# Side-chain substitutions in a minibinder against a turtle ShKT domain-containing protein

The target was a ShKT domain-containing protein from Durocryptodira, possibly represented here by only part of the full protein.

Target sequence: MFAPSTNFLLFSFLPAAGLSNFYLSPVYAALSTDLPEVQIEITDQHNELRRLVYPTARNMLKMVWNAEAAKNAKSWAEQCIYSHSPVSRRKVGNITCGENLYYSSVPKSWSSALQGWFDERDSFTFGVEPTSSNAVTGHYTQMVWYKSYEIGCSFAFCPYSALYKYYYVCHYYPAGNVVGSTTTPYKKGDPCGDCPDACDNVLCTNPCKYEDTYANCGQLKKQYTCKHPFVLKYCTGSCQCTTEIQ

Starting 93-residue minibinder: MIKYELSKEDADFFVAMLGSKELESESKGNKLIMSNDAARITFDKKNKDYAKVQLEQLDAPKEREGEDKEEYDELKDHLSHMLEELGAIKIEE

This is the structural model for those sequences.
Amino acid sequence: MFAPSTNFLLFSFLPAAGLSNFYLSPVYAALSTDLPEVQIEITDQHNELRRLVYPTARNMLKMVWNAEAAKNAKSWAEQCIYSHSPVSRRKVGNITCGENLYYSSVPKSWSSALQGWFDERDSFTFGVEPTSSNAVTGHYTQMVWYKSYEIGCSFAFCPYSALYKYYYVCHYYPAGNVVGSTTTPYKKGDPCGDCPDACDNVLCTNPCKYEDTYANCGQLKKQYTCKHPFVLKYCTGSCQCTTEIQ
Amino acid sequence: MIKYELSKEDADFFVAMLGSKELESESKGNKLIMSNDAARITFDKKNKDYAKVQLEQLDAPKEREGEDKEEYDELKDHLSHMLEELGAIKIEE
Repeated sequence: MFAPSTNFLLFSFLPAAGLSNFYLSPVYAALSTDLPEVQIEITDQHNELRRLVYPTARNMLKMVWNAEAAKNAKSWAEQCIYSHSPVSRRKVGNITCGENLYYSSVPKSWSSALQGWFDERDSFTFGVEPTSSNAVTGHYTQMVWYKSYEIGCSFAFCPYSALYKYYYVCHYYPAGNVVGSTTTPYKKGDPCGDCPDACDNVLCTNPCKYEDTYANCGQLKKQYTCKHPFVLKYCTGSCQCTTEIQ
Repeated sequence: MIKYELSKEDADFFVAMLGSKELESESKGNKLIMSNDAARITFDKKNKDYAKVQLEQLDAPKEREGEDKEEYDELKDHLSHMLEELGAIKIEE
């Protein structure tokens, strides 16, 4: 038989010059975050990993895709500069996004890249500063940062890089890894303990969609109330949210 | 150096809001001075009806990087904008 036919084979077919004109889609095209199935892969894996944290979280928010964060991540990834972007490049509205970077000499699936960031948990102890200067945990703590409830990522192929041609950038809205709090990326406790009426299998679904401009908005609200025009305007999270996760 | 006048109530609010910044505070006579190595804000309360506020940018070493440096370089302009939004009247440049 000759069903090889069968194979693509088959066929048939093309002159040698014709075969040289066919390209399989570049591997980087399958990693494009313009593809809805890739957006779902990234978002669903973040949420699964956020369900698996130890100790368990009482205030872990469920992530959804943020197209503007993804657009910013794309703009940065396409620069092929293998360092963190300036803050001005990763704002959504007035809110700064966090940033995780990965670059590789070979193409990796998004799931593999995300697992690589999450595996930094092997060097992380909740509530305890790292004991080794070589411990790197910041990608993990950003992935499991309770308040980061939207995610936008991009992949870029960087052909002129000498070593790493495959570049992965994720932006987290709002930013995690707040200075002084990186050892407590969430509040430990029984799952959904802070969101008993808004829980989807371990994850809270009630984010406060407003942000306070100043770290002392709680004190300003207490002293001047939300009737003060500046408190109302700049302490929007404190003034608008009651049961939502802040 | 920029100078403002504003109501005592608004000056008190501005001081309260500055509690979110990394500023050292010092009282000296009728003055409250809040500063770091890049900026100094002086509140003069001698007049009973209003406060005089003076903003001064200092020549701090540029030892900061990224996000922190950008906020530091723009601090005087940010504070000036906030005072004007509160209704402070600029009196000298």

The target's site comprised two regions. One was largely aromatic, with Y214, Y224, H228, F230 and Y234 alongside N216 and K233. The other ran from W76 to K91 and mixed nonpolar residues with serines and basic side chains. Binder helix 1 lay against the aromatic region, and helix 2 reached both.

All structures and binding changes came from computational prediction, not measurement. Each step was compared with the reference, the best design up to that point, and substitution positions refer to the binder.

## Helix 1 and the aromatic region

The first step changed S to A at position 20, where the helix 1 serine rested against target N216. Predicted affinity was essentially unchanged, and the starting design remained the reference. Alanine kept the contact, suggesting that the hydroxyl contributed little.

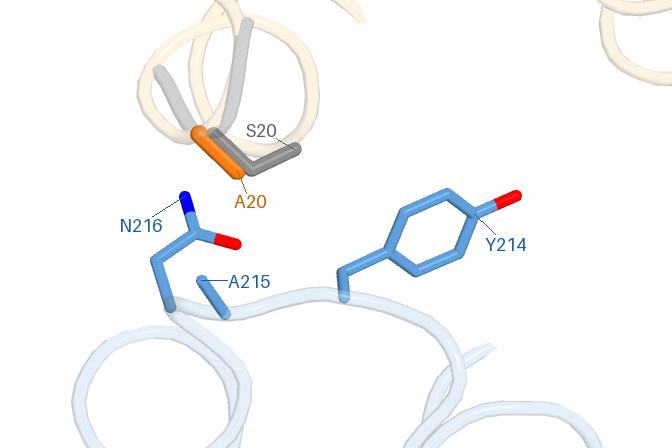
S to A at position 20 near target Y214, A215 and N216, with the old side chain gray, the new one orange and target residues blue. Throughout, dashed lines are the polar contacts of just the one model drawn; some don't hold up in repeat predictions, and the text doesn't count them.

Step 2 combined D to P at position 12, F to Y at position 13 and M to S at position 82. Binder D12 had grazed target Y224, F13 had nestled among target Y224, H228, F230 and V231, and M82 had touched target Y214. The variant underperformed severely in silico and was dropped. No reliable binding geometry emerged. Proline can distort a helix, tyrosine brings a hydroxyl into mostly nonpolar surroundings, and serine removes hydrophobic surface, so any of the three could have been responsible.

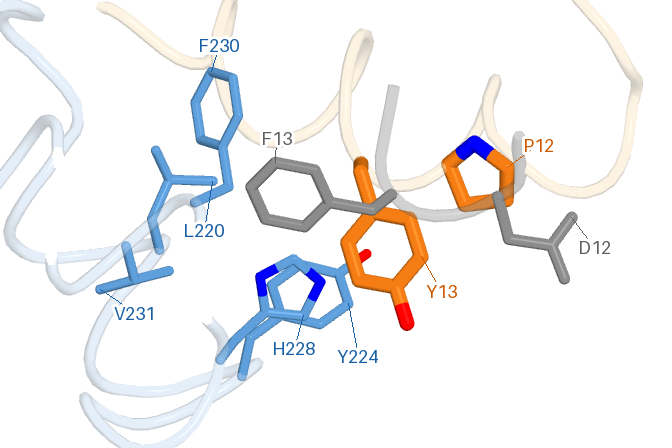
F to Y at position 13 and D to P at position 12, with target L220, Y224, H228, F230 and V231.

Step 3 made K to F at position 21 and M to I at position 82. The lysine, in the loop after helix 1, had no stable target contact, while the helix 2 methionine lay against target Y214. This design was predicted to bind more tightly and became the reference. Binder F21 now met target Y214, I82 lay against target F230 and Y234, and binder H78 gained a hydrogen bond to Y214. Fuller coverage of the aromatic region probably helped, although neither substitution was tested alone.

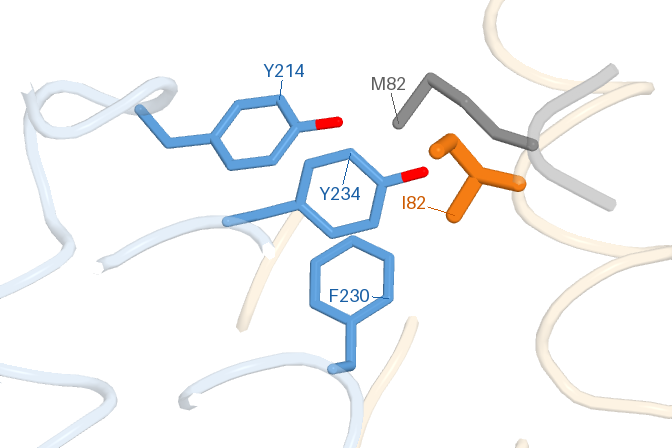
M to I at position 82, with target Y214, F230 and Y234.

Step 4 paired S to A at position 20 with I to V at position 41. The serine touched target A215 and N216, and the isoleucine, in strand 4, had no steady target partner. The variant performed on a par with the reference in silico and was not kept. Binder A20 contacted target Y214 and N216, while V41 made no lasting contact. Both small trims appeared to be tolerated.

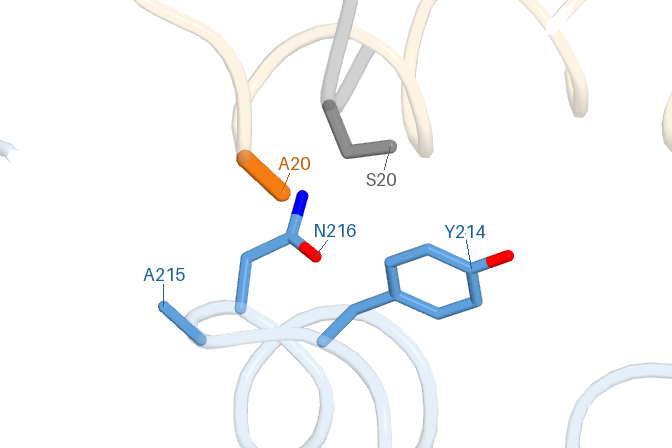
S to A at position 20, with target Y214, A215 and N216.

## Helix 2 and the region from target W76 to K91

Step 5 combined S to A at position 20, E to V at position 67 and H to E at position 78. Binder S20 still touched target A215 and N216, E67 had no stable contact in this reference, and H78 lay against target Y214 and hydrogen-bonded to it. Predicted affinity rose, and all three substitutions were carried forward.

Binder V67 settled against target W76 and P86, a nonpolar patch suited to valine. Binder E78 preserved the hydrogen bond to Y214 and added a salt bridge to target K91. Elsewhere, binder E22 and E70 paired with target R90 and R89, respectively, and binder R64 hydrogen-bonded to target S83. Since alanine at position 20 had twice made little difference, the gain likely came from one or both helix 2 substitutions.

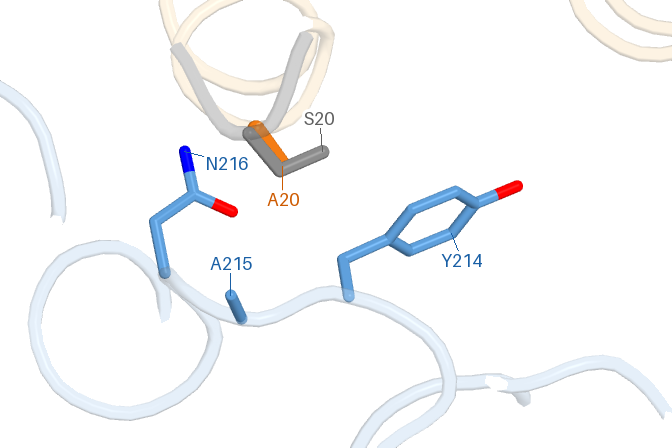
S to A at position 20, with the old binder laid onto the new pose beside target Y214, A215 and N216.

Step 6 made S to K at position 35 and E to D at position 71. The serine, in strand 3, had no steady target contact. The helix 2 glutamate touched target P86 and hydrogen-bonded to the S88 side chain and the backbone of V87 and S88. The pair was predicted to bind far more weakly and was discarded. Binder D71 kept only the P86 contact, and K35 found no partner. Aspartate was probably too short to make the hydrogen bonds, and a new salt bridge from binder E74 to target K91 evidently did not compensate.

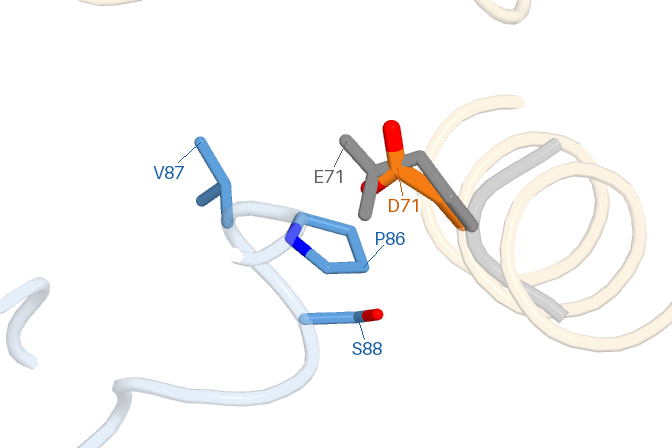
E to D at position 71, with target P86, V87 and S88.

## Helix 1, its adjoining loop and strand 5

Step 7 introduced F to Q at position 13, F to M at position 21 and E to Q at position 22. Binder F13 had occupied its cluster of target Y224, H228, F230 and V231, and F21 had leaned on target Y214. Binder E22 had touched target V87 and formed a salt bridge with R90. Predicted affinity fell sharply, and the reference stood.

The binder shifted on the target, with Q13 and M21 making only glancing contacts. Binder Q22 hydrogen-bonded to target R90 and the G176 backbone but had no charge to offer. Losing two aromatic rings and an ion pair plausibly explained the decline, though their shares could not be separated.

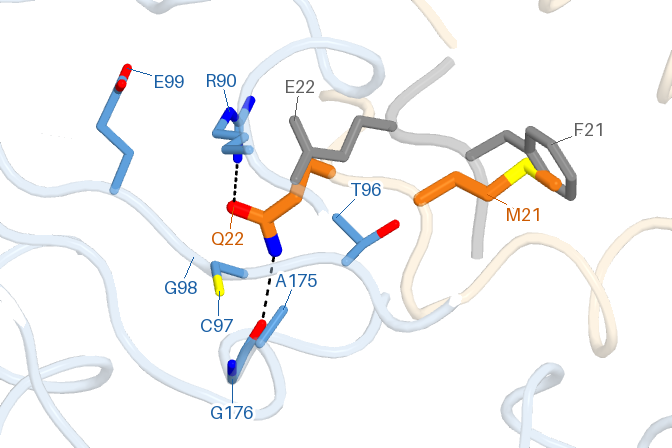
E to Q at position 22 and F to M at position 21, with nearby target residues including R90, A175 and G176.

Step 8 changed Q to T at position 54, a strand 5 site without stable target contacts. The variant underperformed in silico and was set aside. Threonine made no steady contact either, so the interface offered no explanation.

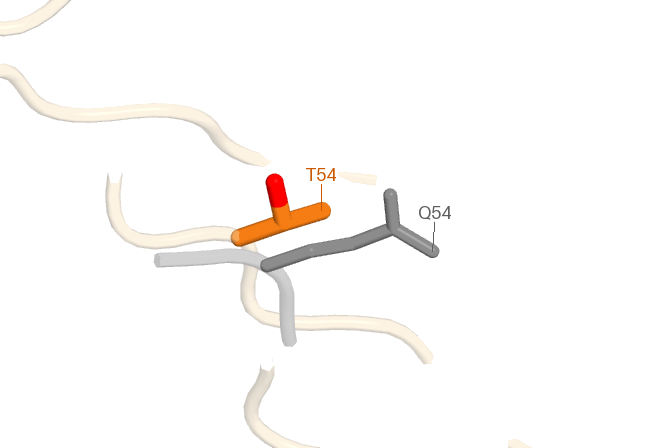
Q to T at position 54, with no target residue close enough to be drawn.

## The end of helix 2 and target F230, K233 and Y234

Step 9 combined F to M at position 21, E to M at position 71 and E to W at position 85. Binder F21 had touched target Y214, and E71 had supplied the hydrogen bonds around target S88. Binder E85 had lain against target F230, with a salt bridge to K233 and a hydrogen bond to Y234. Predicted binding was much weaker, and none of the substitutions was retained. Neither methionine held a target contact. Binder W85 touched all three of the glutamate's partners but made neither polar bond, suggesting that bulk was a poor replacement, although the other two losses could also have accounted for the result.

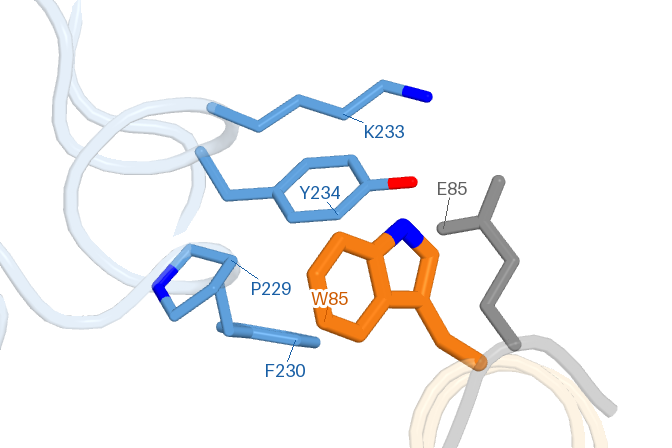
E to W at position 85, with target P229, F230, K233 and Y234.

Step 10 changed L to M at position 86, where leucine rested on target F230. The variant outperformed the reference in silico and replaced it. Methionine kept the same partner, and binder E70 added packing against target R89. The longer, more flexible side chain may have fitted the F230 ring better.

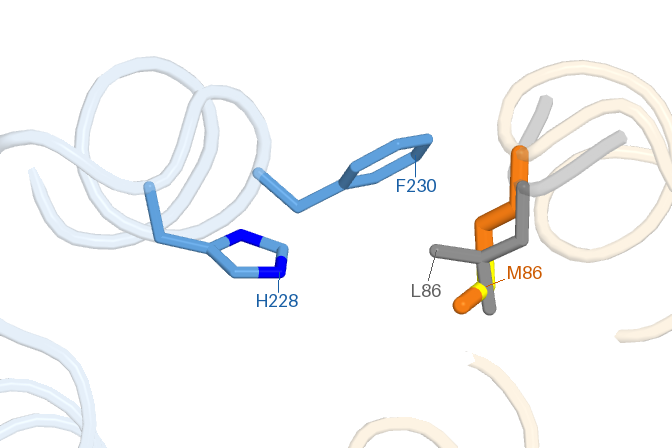
L to M at position 86, with target H228 and F230.

Step 11 made E to A at position 9 and H to F at position 81. The helix 1 glutamate had no lasting target contact, and the helix 2 histidine only brushed target Y234. Predicted affinity fell, leaving the reference in place. Binder A9 found no partner and F81 still only brushed Y234, so the contacts did not explain the loss.

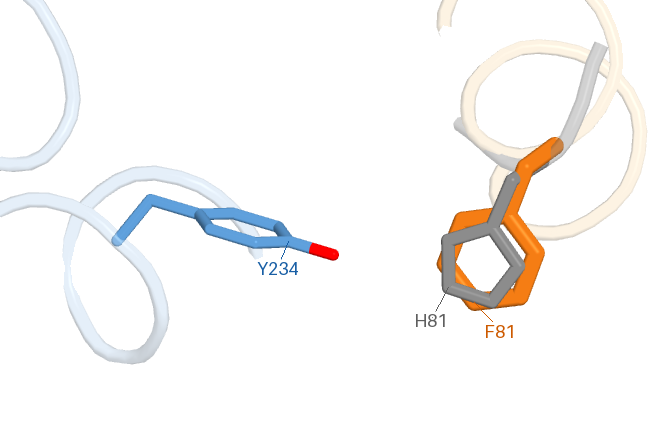
H to F at position 81, beside target Y234.

Step 12 tested H to F at position 81 alone, again replacing the histidine that grazed target Y234. This variant underperformed by a wide margin in silico and was rejected. The phenylalanine gained no real packing, and binder E22 lost its contact with target V87. A more hydrophobic ring may have been poorly accommodated at this edge of the interface, but the size of the drop was unexplained.

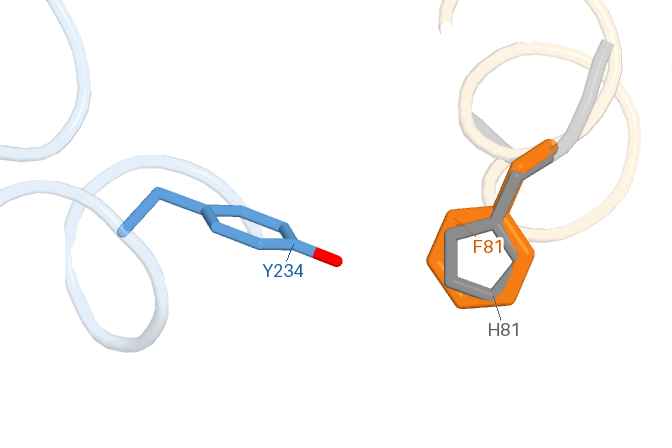
H to F at position 81 as a single substitution, with target Y234.

Step 13 changed E to V at position 85, replacing the glutamate that engaged target F230, K233 and Y234. The design was predicted to bind much more weakly and was not adopted. Valine made only marginal contact with Y234, and the more distant bonds from binder E22 to target R90 and binder R64 to target S83 also disappeared. Together with the tryptophan variant, this suggested that the position needed a carboxylate able to reach K233 and Y234.

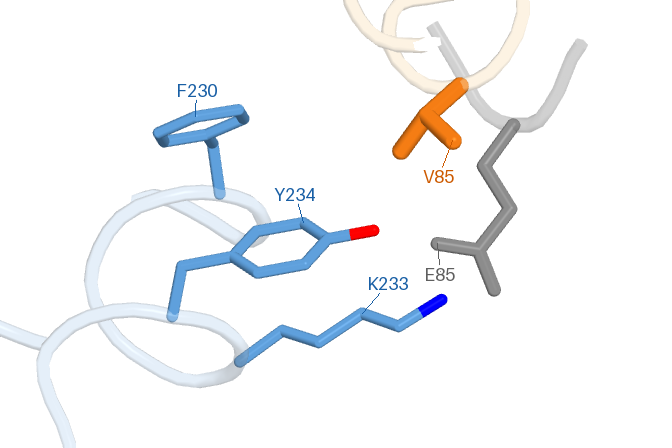
E to V at position 85, with target F230, K233 and Y234.

## Positions across both regions

Step 14 paired E to D at position 74 with H to F at position 81. The helix 2 glutamate lay against target S88, and the histidine skimmed target Y234. Predicted affinity declined, and the pair was dropped. Both replacements kept those contacts. Because F81 alone had fared worse still, the loss could not be assigned to the aspartate.

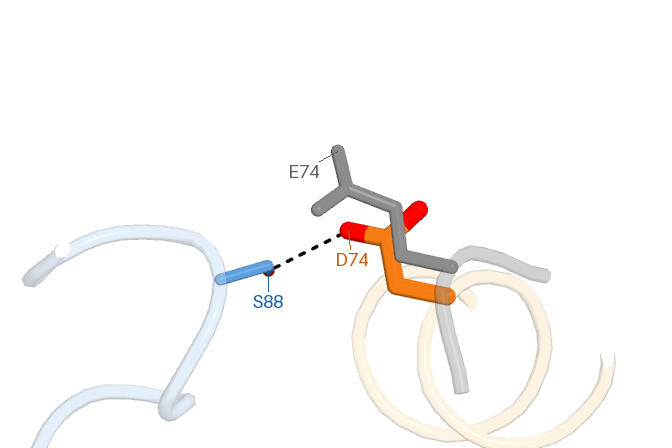
E to D at position 74, beside target S88.

Step 15 made D to E at position 10 and M to L at position 86. The helix 1 aspartate had no steady partner, while the methionine rested on target F230. The variant underperformed heavily in silico, so the reference was kept. Binder E10 gained a hydrogen bond to target H228, but L86 only grazed H228 and F230, and binder E71 lost its hydrogen bonds to target S88. This agreed with the earlier preference for methionine, although the larger effect suggested that E10 also contributed.

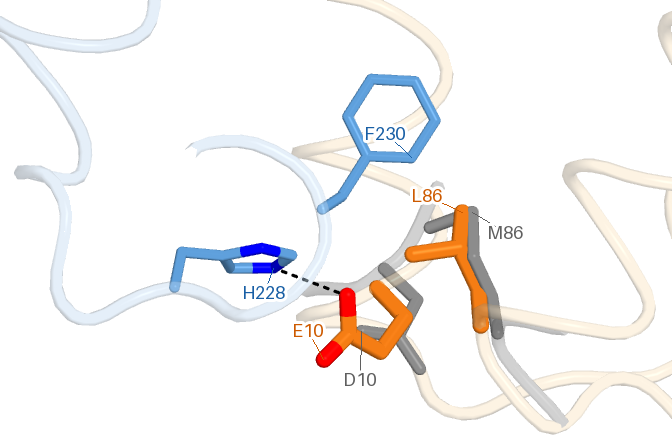
M to L at position 86 and D to E at position 10, with target H228 and F230.

Step 16 combined E to Q at position 22 with H to F at position 81. The glutamate had contacted target V87 and R90, and the histidine had lightly touched target Y234. Predicted affinity dropped steeply, and neither substitution was kept. Binder Q22 had no stable contact, F81 remained marginal, and binder V67 lost target W76. The missing salt bridge may have mattered, but F81 alone had caused a similarly large decline.

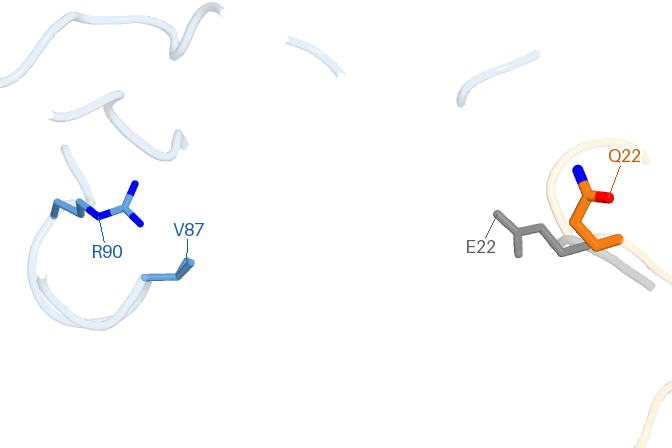
E to Q at position 22, with target V87 and R90.

Step 17 joined Q to T at position 54, which had no steady target partner, with E to D at position 74, which touched target S88. The combination was predicted to bind more weakly and was discarded. Binder D74 still touched S88, and T54 gained nothing. The outcome resembled that of T54 alone, leaving the aspartate's effect unresolved.

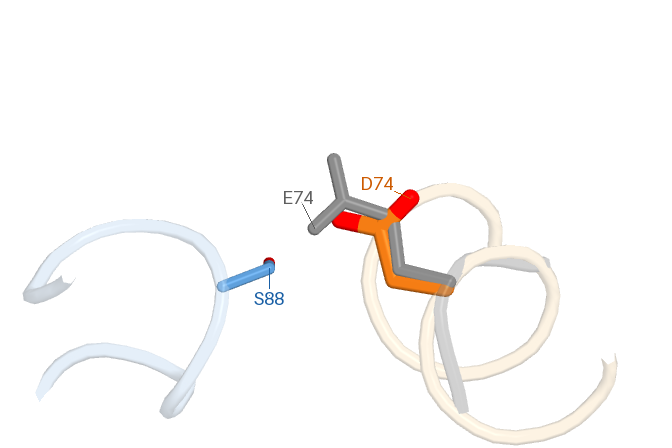
E to D at position 74, with target S88.

## The complete interface

The best design was the one from step 10. It carried binder A20, F21, V67, E78, I82 and M86, had a confidently modelled interface, and was predicted to bind far more tightly than the starting design.

Its sequence: MIKYELSKEDADFFVAMLGAFELESESKGNKLIMSNDAARITFDKKNKDYAKVQLEQLDAPKEREGVDKEEYDELKDELSHILEEMGAIKIEE

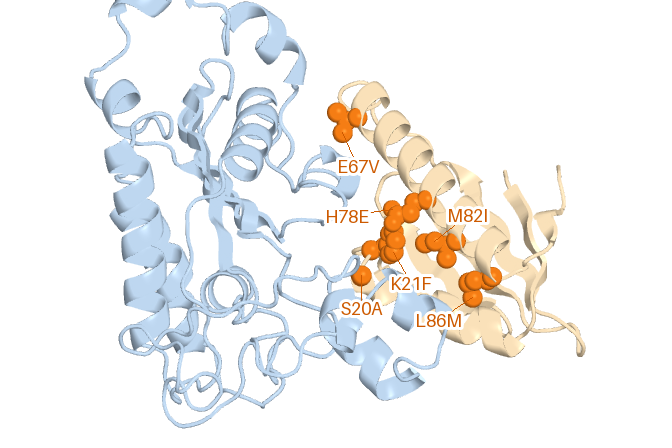
The whole final complex, with the target pale blue, the binder pale orange and side chains that differ from the start as orange spheres.

Against the target's aromatic region, the predictions favored hydrophobic side chains: binder F13 among target Y224, H228, F230 and V231, binder M17 and F21 on target Y214, and binder M86 on target F230. Position 20 accepted serine or alanine. Binder V67 suited the nonpolar patch at target W76 and P86, while I82 was carried along without retaining a steady contact.

Against the target's basic and polar groups, the predictions favored glutamates. Binder E22, E70, E78 and E85 paired with target R90, R89, K91 and K233, respectively, and binder E71 hydrogen-bonded to target S88. Single substitutions most directly supported methionine at position 86 and glutamate at position 85; the other preferences rested on combined substitutions or modelled contacts.

The predictions disfavored valine at position 85, phenylalanine at position 81 and threonine at position 54, the last two without a clear structural cause. Combinations that replaced binder F13 or F21, neutralized E22, or shortened or neutralized E71 also fared poorly in silico.